# Designing a minibinder for a Saprospiraceae DUF4251 protein

The target was a DUF4251 domain-containing protein from Saprospiraceae.

Target sequence: MKYFNILILILTLLTACKFKSQNEKSDALNNGTKSLAGSKSGSTIFTGVFSFKANGELITAESDKVKSWTTTQFPIGIIIASNKNGLFVSMQIKNMTGAGSYKLDGDDKGTVHFTVNGHTYFTKGEKGENFLNFNVTNTKGDSTMILLSGTFDGVLEDKDGKKLQITEGVFSTDKM

Starting minibinder sequence: DSYSDEDADLLLYIINQFINRAIENPDPKDIKEILKRIKKDVPDPIRKYVKKFAKMLLEVFED

The predicted pose of the binder on its target:
């Protein structure tokens, strides 16, 4: 059973992240980018839209920092976005099979990270039930890559129980 | 036939670990090093998607 050893190795390597980084690379990055080059989402398409109101204040990702994919082979939707003002977002949706409404209110349907101004917010929390709704209005692509557009809203909670109210969320990585 | 439910769970687990690491330490060099160390041990059905995700994550942080 090779998978058992691989899972232990990955778990140990990734979870021991507090040690100083060993910055030896380039071959690994080459292989990763080479494998993706045939179906690039980042070179020919790709000014994205990602914005929302955080407790009523508009926050916008930089258009070249919005990335997404899903595939019919792996019914998983992934959206990441950032800007230079402390925004980082990751949304990971299990069983995203096309246009429709998806709700994340625990870890079994996906995982959400919204980092805003040094605070990271999640669907799980101690002070109340939290959720993120996605409304996927378009998926485009082929059997290995599908690009996404839609809307989102919800209520998330940081580690201290502070709430992030998300309204007027929009995302698109749609290409020409 | 390209992956099982276990493969999907492993893929999401690895992706989530990259995200958690990037939030704690937003350093592209750290992400590249982690990918270099694990890529050969990631099973083939999901290895290409782990590489794709790491590339996407780097594009978000490097600029």
């Amino acid at each position: 059973m090779k998978y058992f050893n691989i899972l232990i190795l990955i778990l140990t390597l990734l979870t021991a992240c507090k040690f100083k980084s060993q910055n030896e690379k380039s071959d690994a990055l080459n292989n990763g980018t080479k494998s993706l080059a045939g179906s690039k989402s980042g070179s020919t398409i790709f000014t994205g839209v990602f914005s929302f109101k955080a407790n009523g204040e508009l926050i916008t990702a930089e258009s070249d920092k919005v990335k997404s994919w899903t595939t019919t082979q792996f019914p998983i939707g992934i959206i990441i976005a950032s800007n230079k003002n402390g925004l980082f977002v990751s949304m990971q949706i299990k069983n995203m099979t096309g246009a429709g409404s998806y709700k994340l209110d625990g870890d079994d349907k996906g995982t959400v990270h919204f980092t805003v101004n040094g605070h990271t917010y999640f669907t799980k929390g101690e002070k109340g039930e939290n959720f993120l709704n996605f409304n996927v209005t378009n998926t485009k692509g082929d059997s290995t890559m599908i690009l996404l557009s839609g809307t989102f809203d919800g209520v998330l909670e940081d580690k201290d129980g502070k709430k992030l109210q998300i309204t007027e969320g929009v995302f698109s990585t749609d290409k020409m | 036939d390209s992956y099982s439910d276990e493969d999907a769970d492993l893929l999401l687990y690895i992706i989530n670990q990259f995200i958690n690491r990037a939030i704690e330490n937003p350093d592209p060099k750290d992400i590249k090093e982690i990918l270099k160390r694990i890529k050969k041990d990631v099973p083939d059905p999901i290895r290409k998607y782990v590489k794709k995700f790491a590339k996407m994550l780097l594009e978000v942080f490097e600029d």

All structures and binding outcomes described here were computed, and none was measured by experiment.

## 1. R21Y and R37L

The first mutant combined two binder swaps, R21Y in helix 1 and R37L in helix 2. The arginines had rested against target C17 and L13, respectively. With both swaps in place, predicted binding was about the same as for the parent sequence, the best design so far, which was therefore retained.

The binder shifted, bringing Y21 against target N5, I6 and L9, while L37 only grazed target I10. New contacts, including a salt bridge from binder D7 to target K20, may have offset those lost.

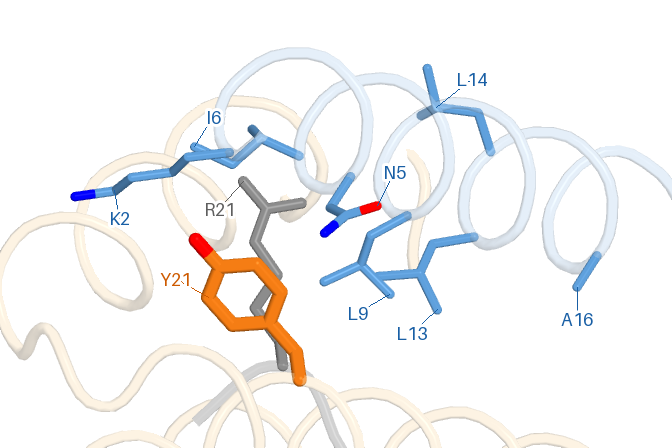
R21Y, with the old side chain in gray, the new one in orange and target residues, including N5, I6 and L9, in blue. Here and below, any dashes link polar atoms that lie close in one sampled model; some don't hold up in repeat predictions, and the text doesn't count them.

## 2. K36E and Y49S

Binder K36, in helix 2, had no lasting target contact, whereas Y49, in helix 3, lay against target W69, T71 and F74 and hydrogen-bonded to Q73. The K36E/Y49S mutant was predicted to lose much of its affinity and was discarded.

It could not be placed reliably on the target. Removing the aromatic ring was a plausible cause, although the charge reversal could also have contributed.

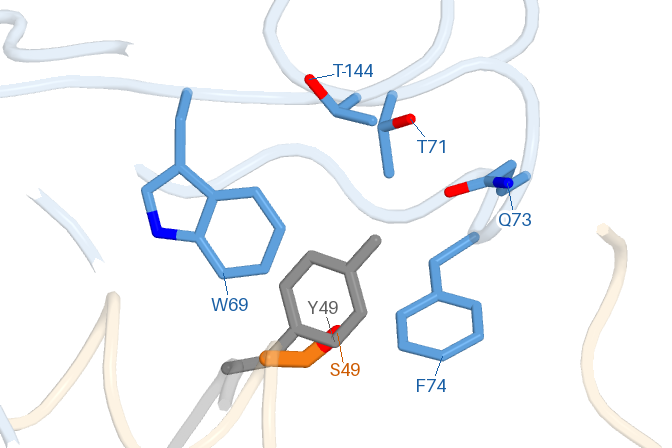
Y49S, with the mutant laid onto the parent's pose near target W69, T71, Q73 and F74.

## 3. Y13W and Y49L

Y13W enlarged a helix 1 residue that had brushed target I10 and L11, while Y49L replaced the tyrosine beside target W69 and F74. Together, the swaps greatly weakened predicted binding and were dropped.

No dependable pose emerged. Leucine is hydrophobic but lacks tyrosine's flat ring and hydroxyl, which may have mattered, though its effect could not be separated from the tryptophan's.

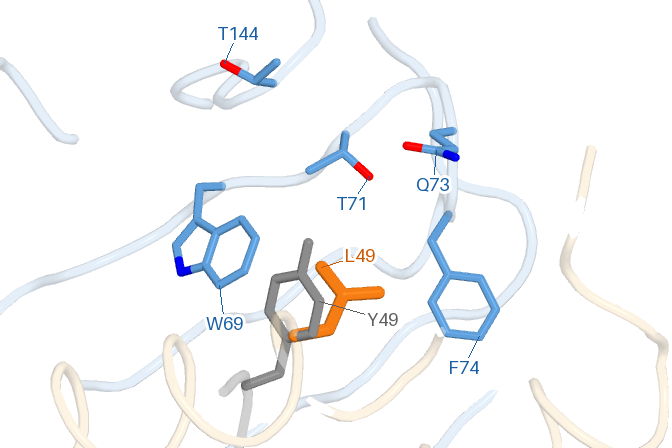
Y49L beside target W69, T71, Q73 and F74.

## 4. Y3A and R21Q

Binder Y3, in the opening loop, had touched target Q73 and F74, and binder R21 had touched target C17. With Y3A and R21Q in place, modelled binding roughly matched that of the parent sequence, which was kept.

In the shifted pose, A3 still reached target F74, Q21 had no steady partner, and binder Y13 settled against target I10. Neither large side chain appeared essential.

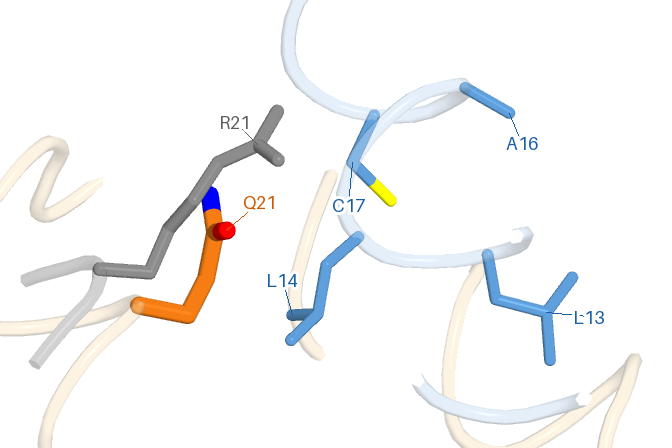
R21Q near target L13, L14, A16 and C17.

## 5. I19L

Binder I19, in helix 1, had packed against target S90 and H113. The I19L mutant suffered a large loss of predicted affinity and was rejected.

Its placement was too uncertain for contacts to explain the loss. Because leucine matches isoleucine in size but branches farther from the backbone, the result suggested a need for a particular shape.

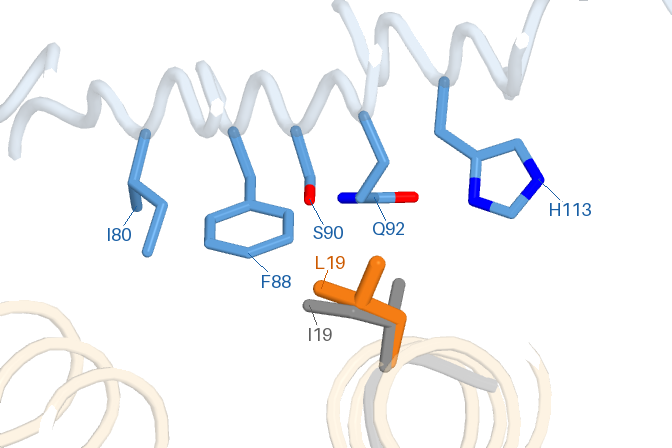
I19L near target F88, S90, Q92 and H113.

## 6. A8I and L11Y

In binder helix 1, A8 had scarcely reached target I76, and L11 had leaned on target F74. Together, A8I and L11Y greatly strengthened predicted binding, and this mutant became the parent sequence.

Both new side chains met target F74 and I76, and I8 also reached target K94. As the binder moved, its N16 gained a hydrogen bond to target H113, while its Y49 and K52 left target W69. Fuller coverage of the hydrophobic patch probably helped, but neither swap could be credited alone.

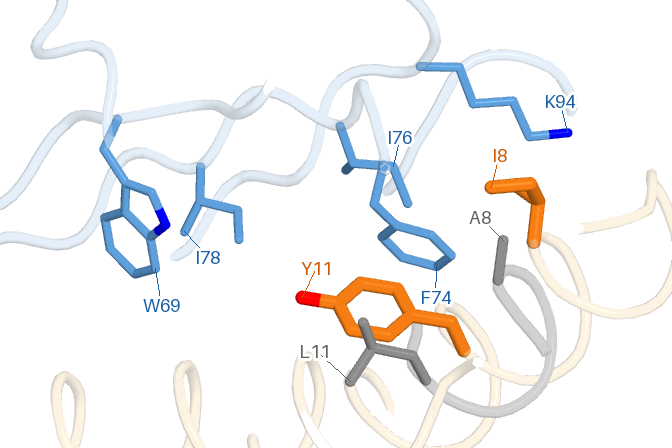
A8I and L11Y beside target F74, I76, I78 and K94.

## 7. I15M and P26L

Binder I15, in helix 1, had rested on target Q92, while the binder's loop residue P26 had no persistent contact. With I15M and P26L in place, computed binding was far weaker, so the parent sequence stood.

M15 only skimmed Q92, and L26 found no partner. The pose shifted, breaking hydrogen bonds from binder R21 to the target L13 backbone and from binder R37 to target T12. Either a poorer fit by flexible methionine or the loss of proline's rigidity could have been responsible.

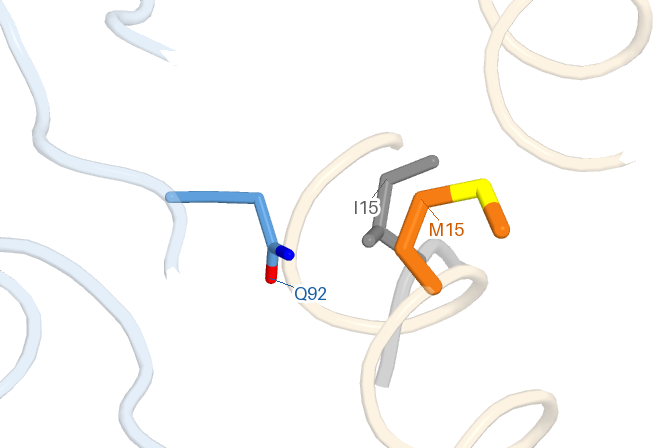
I15M beside target Q92.

## 8. I15F

This swap changed only binder I15, the neighbor of target Q92. The I15F mutant was expected to have far less affinity than the parent sequence and was set aside.

F15 still touched Q92, but the binder moved and again lost its hydrogen bonds to target T12 and L13. The ring may have fitted only by displacing the binder, at the expense of contacts elsewhere.

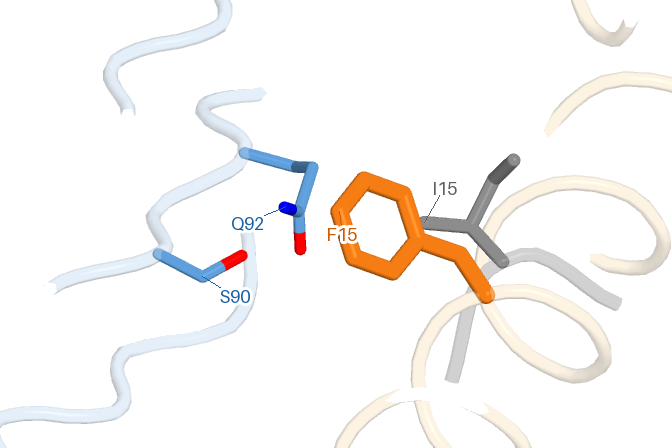
I15F near target S90 and Q92.

## 9. F53E

Binder F53, in helix 3, had covered I78 and I80 on a target strand. F53E sharply weakened modelled binding and was not carried forward.

E53 touched target I78 and hydrogen-bonded to Q92, while binder I8 and L12 lost contact with target I76. The new bond probably could not repay the cost of burying a charge against a hydrophobic surface.

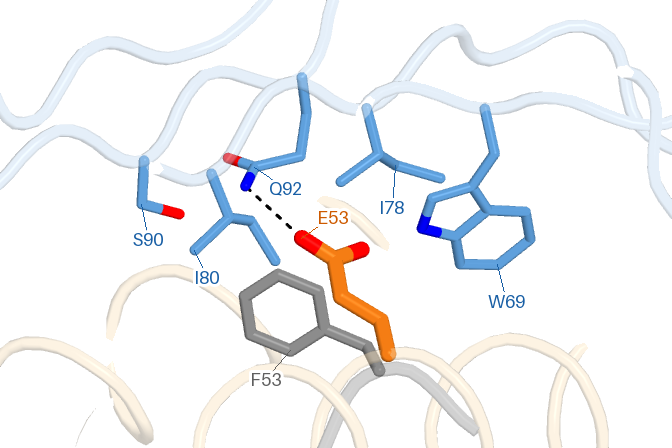
F53E near target W69, I78, I80 and Q92.

## 10. Y49L

Y49L was now tested alone, in a parent sequence whose Y49 lay against target F74. With this swap in place, predicted binding was much weaker, and tyrosine was retained.

L49 still met F74, but binder I46 no longer did. The tyrosine's broad ring seemed to support packing around F74 in a way that leucine could not reproduce.

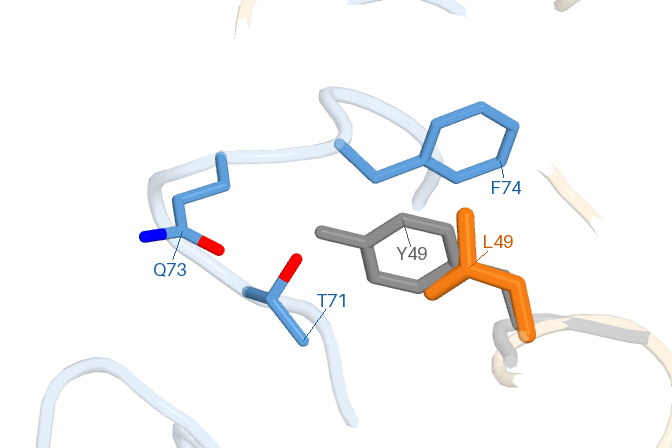
Y49L beside target T71, Q73 and F74.

## 11. L12Y

Binder L12, in helix 1, had sat against target I76, Q92 and K94. The L12Y mutant gained predicted affinity and became the parent sequence, carrying A8I and L11Y with it.

Y12 kept those neighbors and added hydrogen bonds to the backbone and side chain of target T111. Tyrosine probably suited the site because its ring preserved packing while its hydroxyl reached polar groups. In the adjusted pose, binder D7 hydrogen-bonded to target Y3, although the salt bridge from binder D9 to target K94 and the bond from binder N16 to target H113 disappeared.

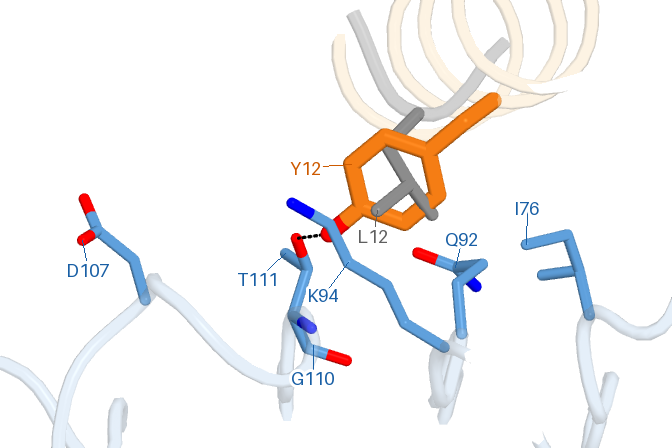
L12Y among target I76, Q92, K94 and T111.

## 12. I15Y

In the new parent sequence, I15 touched target I78 and Q92. I15Y greatly weakened computed binding and was discarded.

Y15 retained both contacts and hydrogen-bonded to target S90. However, the pose shifted, separating binder Y3, D7 and I8 from target Q73, F74 and I76, respectively. As with methionine and phenylalanine, a longer side chain appeared to disturb the seating that compact isoleucine allowed.

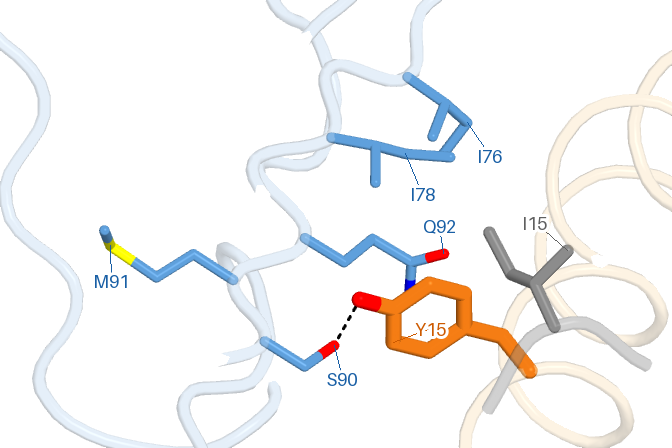
I15Y near target I78, S90 and Q92.

## 13. Y3R

The binder's loop residue Y3 had lain against target Q73 and F74. With Y3R in place, binding was predicted to be about the same, and the parent sequence was kept.

R3 sat near the like charge of target K2, while binder D7 and I38 gained packing against target Y3 and I10, respectively. This tolerance, like that seen with alanine, suggested that binder position 3 contributed little.

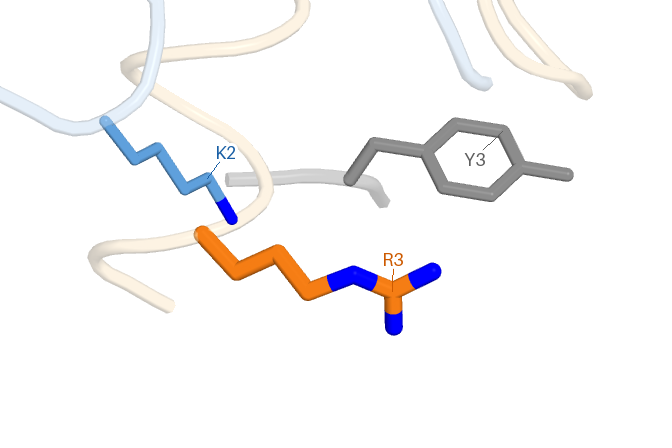
Y3R near target K2, with the parent binder laid onto the new pose.

## 14. E62R

Binder E62, in the terminal loop, had formed a backbone hydrogen bond to target K65. The E62R mutant kept roughly the predicted affinity of the parent sequence and did not replace it.

R62 made the same bond, although binder L10 lost touch with target L7. A bond made through the backbone need not depend on the side chain, which probably explained why reversing the charge mattered so little.

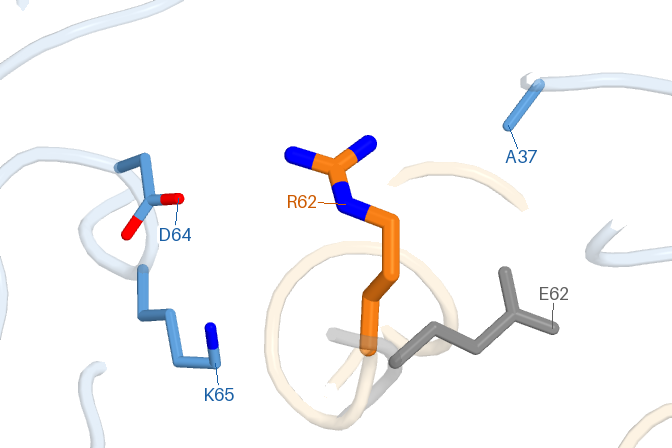
E62R beside target D64 and K65.

## 15. S2I and Y13K

Binder S2, in the opening loop, had grazed target Q73, and Y13, in helix 1, had rested against target L7 and I10. Together, S2I and Y13K weakened predicted binding and were dropped.

Neither new residue held a steady contact, and binder L10 and I34 parted from target L7 and L14, respectively. Reduced hydrophobic coverage of the target helix was a likely cause, though an effect of S2I could not be excluded.

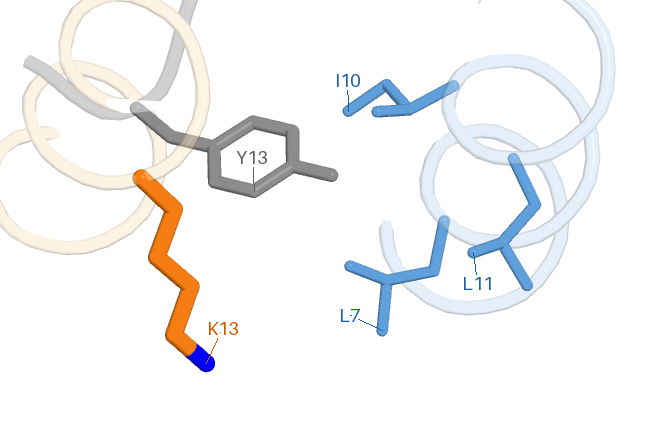
Y13K near target L7, I10 and L11.

## 16. K39R and M56Q

Binder K39, in helix 2, had no regular target partner, while M56, in helix 3, nestled among target F46, K67, W69 and M145. With K39R and M56Q in place, modelled binding was weaker than for the parent sequence, which was retained.

R39 remained unengaged. Q56 hydrogen-bonded to target K67 and still touched F46 and W69, but lost M145. A polar amide probably suited this largely nonpolar site less well, although the swaps were not tested separately.

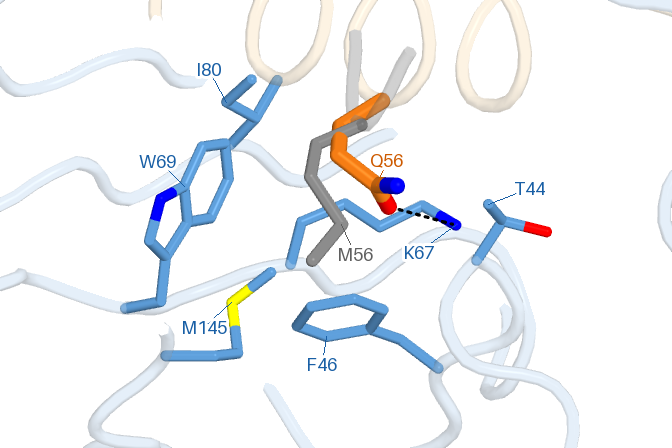
M56Q among target F46, K67, W69 and M145.

## The resulting design and the target's preferences

The best design was mutant 11, which carried A8I, L11Y and L12Y. Its interface was modelled with confidence, and its predicted binding was far stronger than that of the starting design.

Final sequence: DSYSDEDIDLYYYIINQFINRAIENPDPKDIKEILKRIKKDVPDPIRKYVKKFAKMLLEVFED

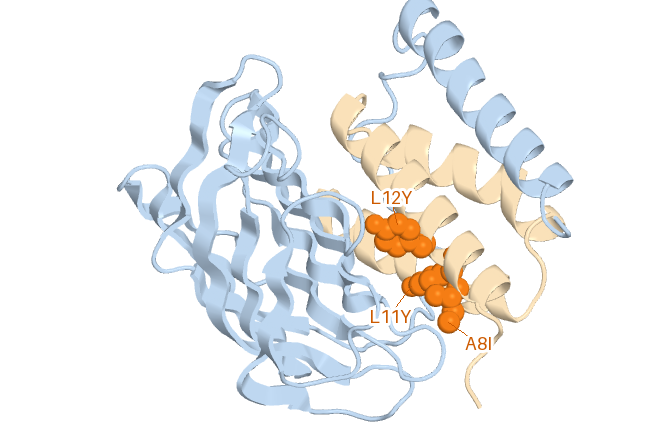
The final complex, with the target in pale blue, the binder in pale orange and the side chains from A8I, L11Y and L12Y as orange spheres.

The predictions favored generous hydrophobic coverage of target F74, I76 and I78, supplied by binder I8 and Y11 as a pair, aromatic Y49 and nonpolar F53. At binder position 12, they favored a tyrosine that could both pack and hydrogen-bond to target T111. Positions 15 and 19 fared best with isoleucine, apparently for its shape. Less direct evidence, from paired swaps, supported keeping binder Y13 against the target helix and M56 beside target W69 and M145. Binder positions 3, 21, 37 and 62 tolerated the changes tried.

The predictions argued against longer side chains at binder position 15, leucine at 19, loss of the ring at 49 and a negative charge at 53. New hydrogen bonds did not rescue the mutants with Y15, E53 or Q56, so the modelled target appeared to favor polar contacts added to a good hydrophobic fit over those made at its expense.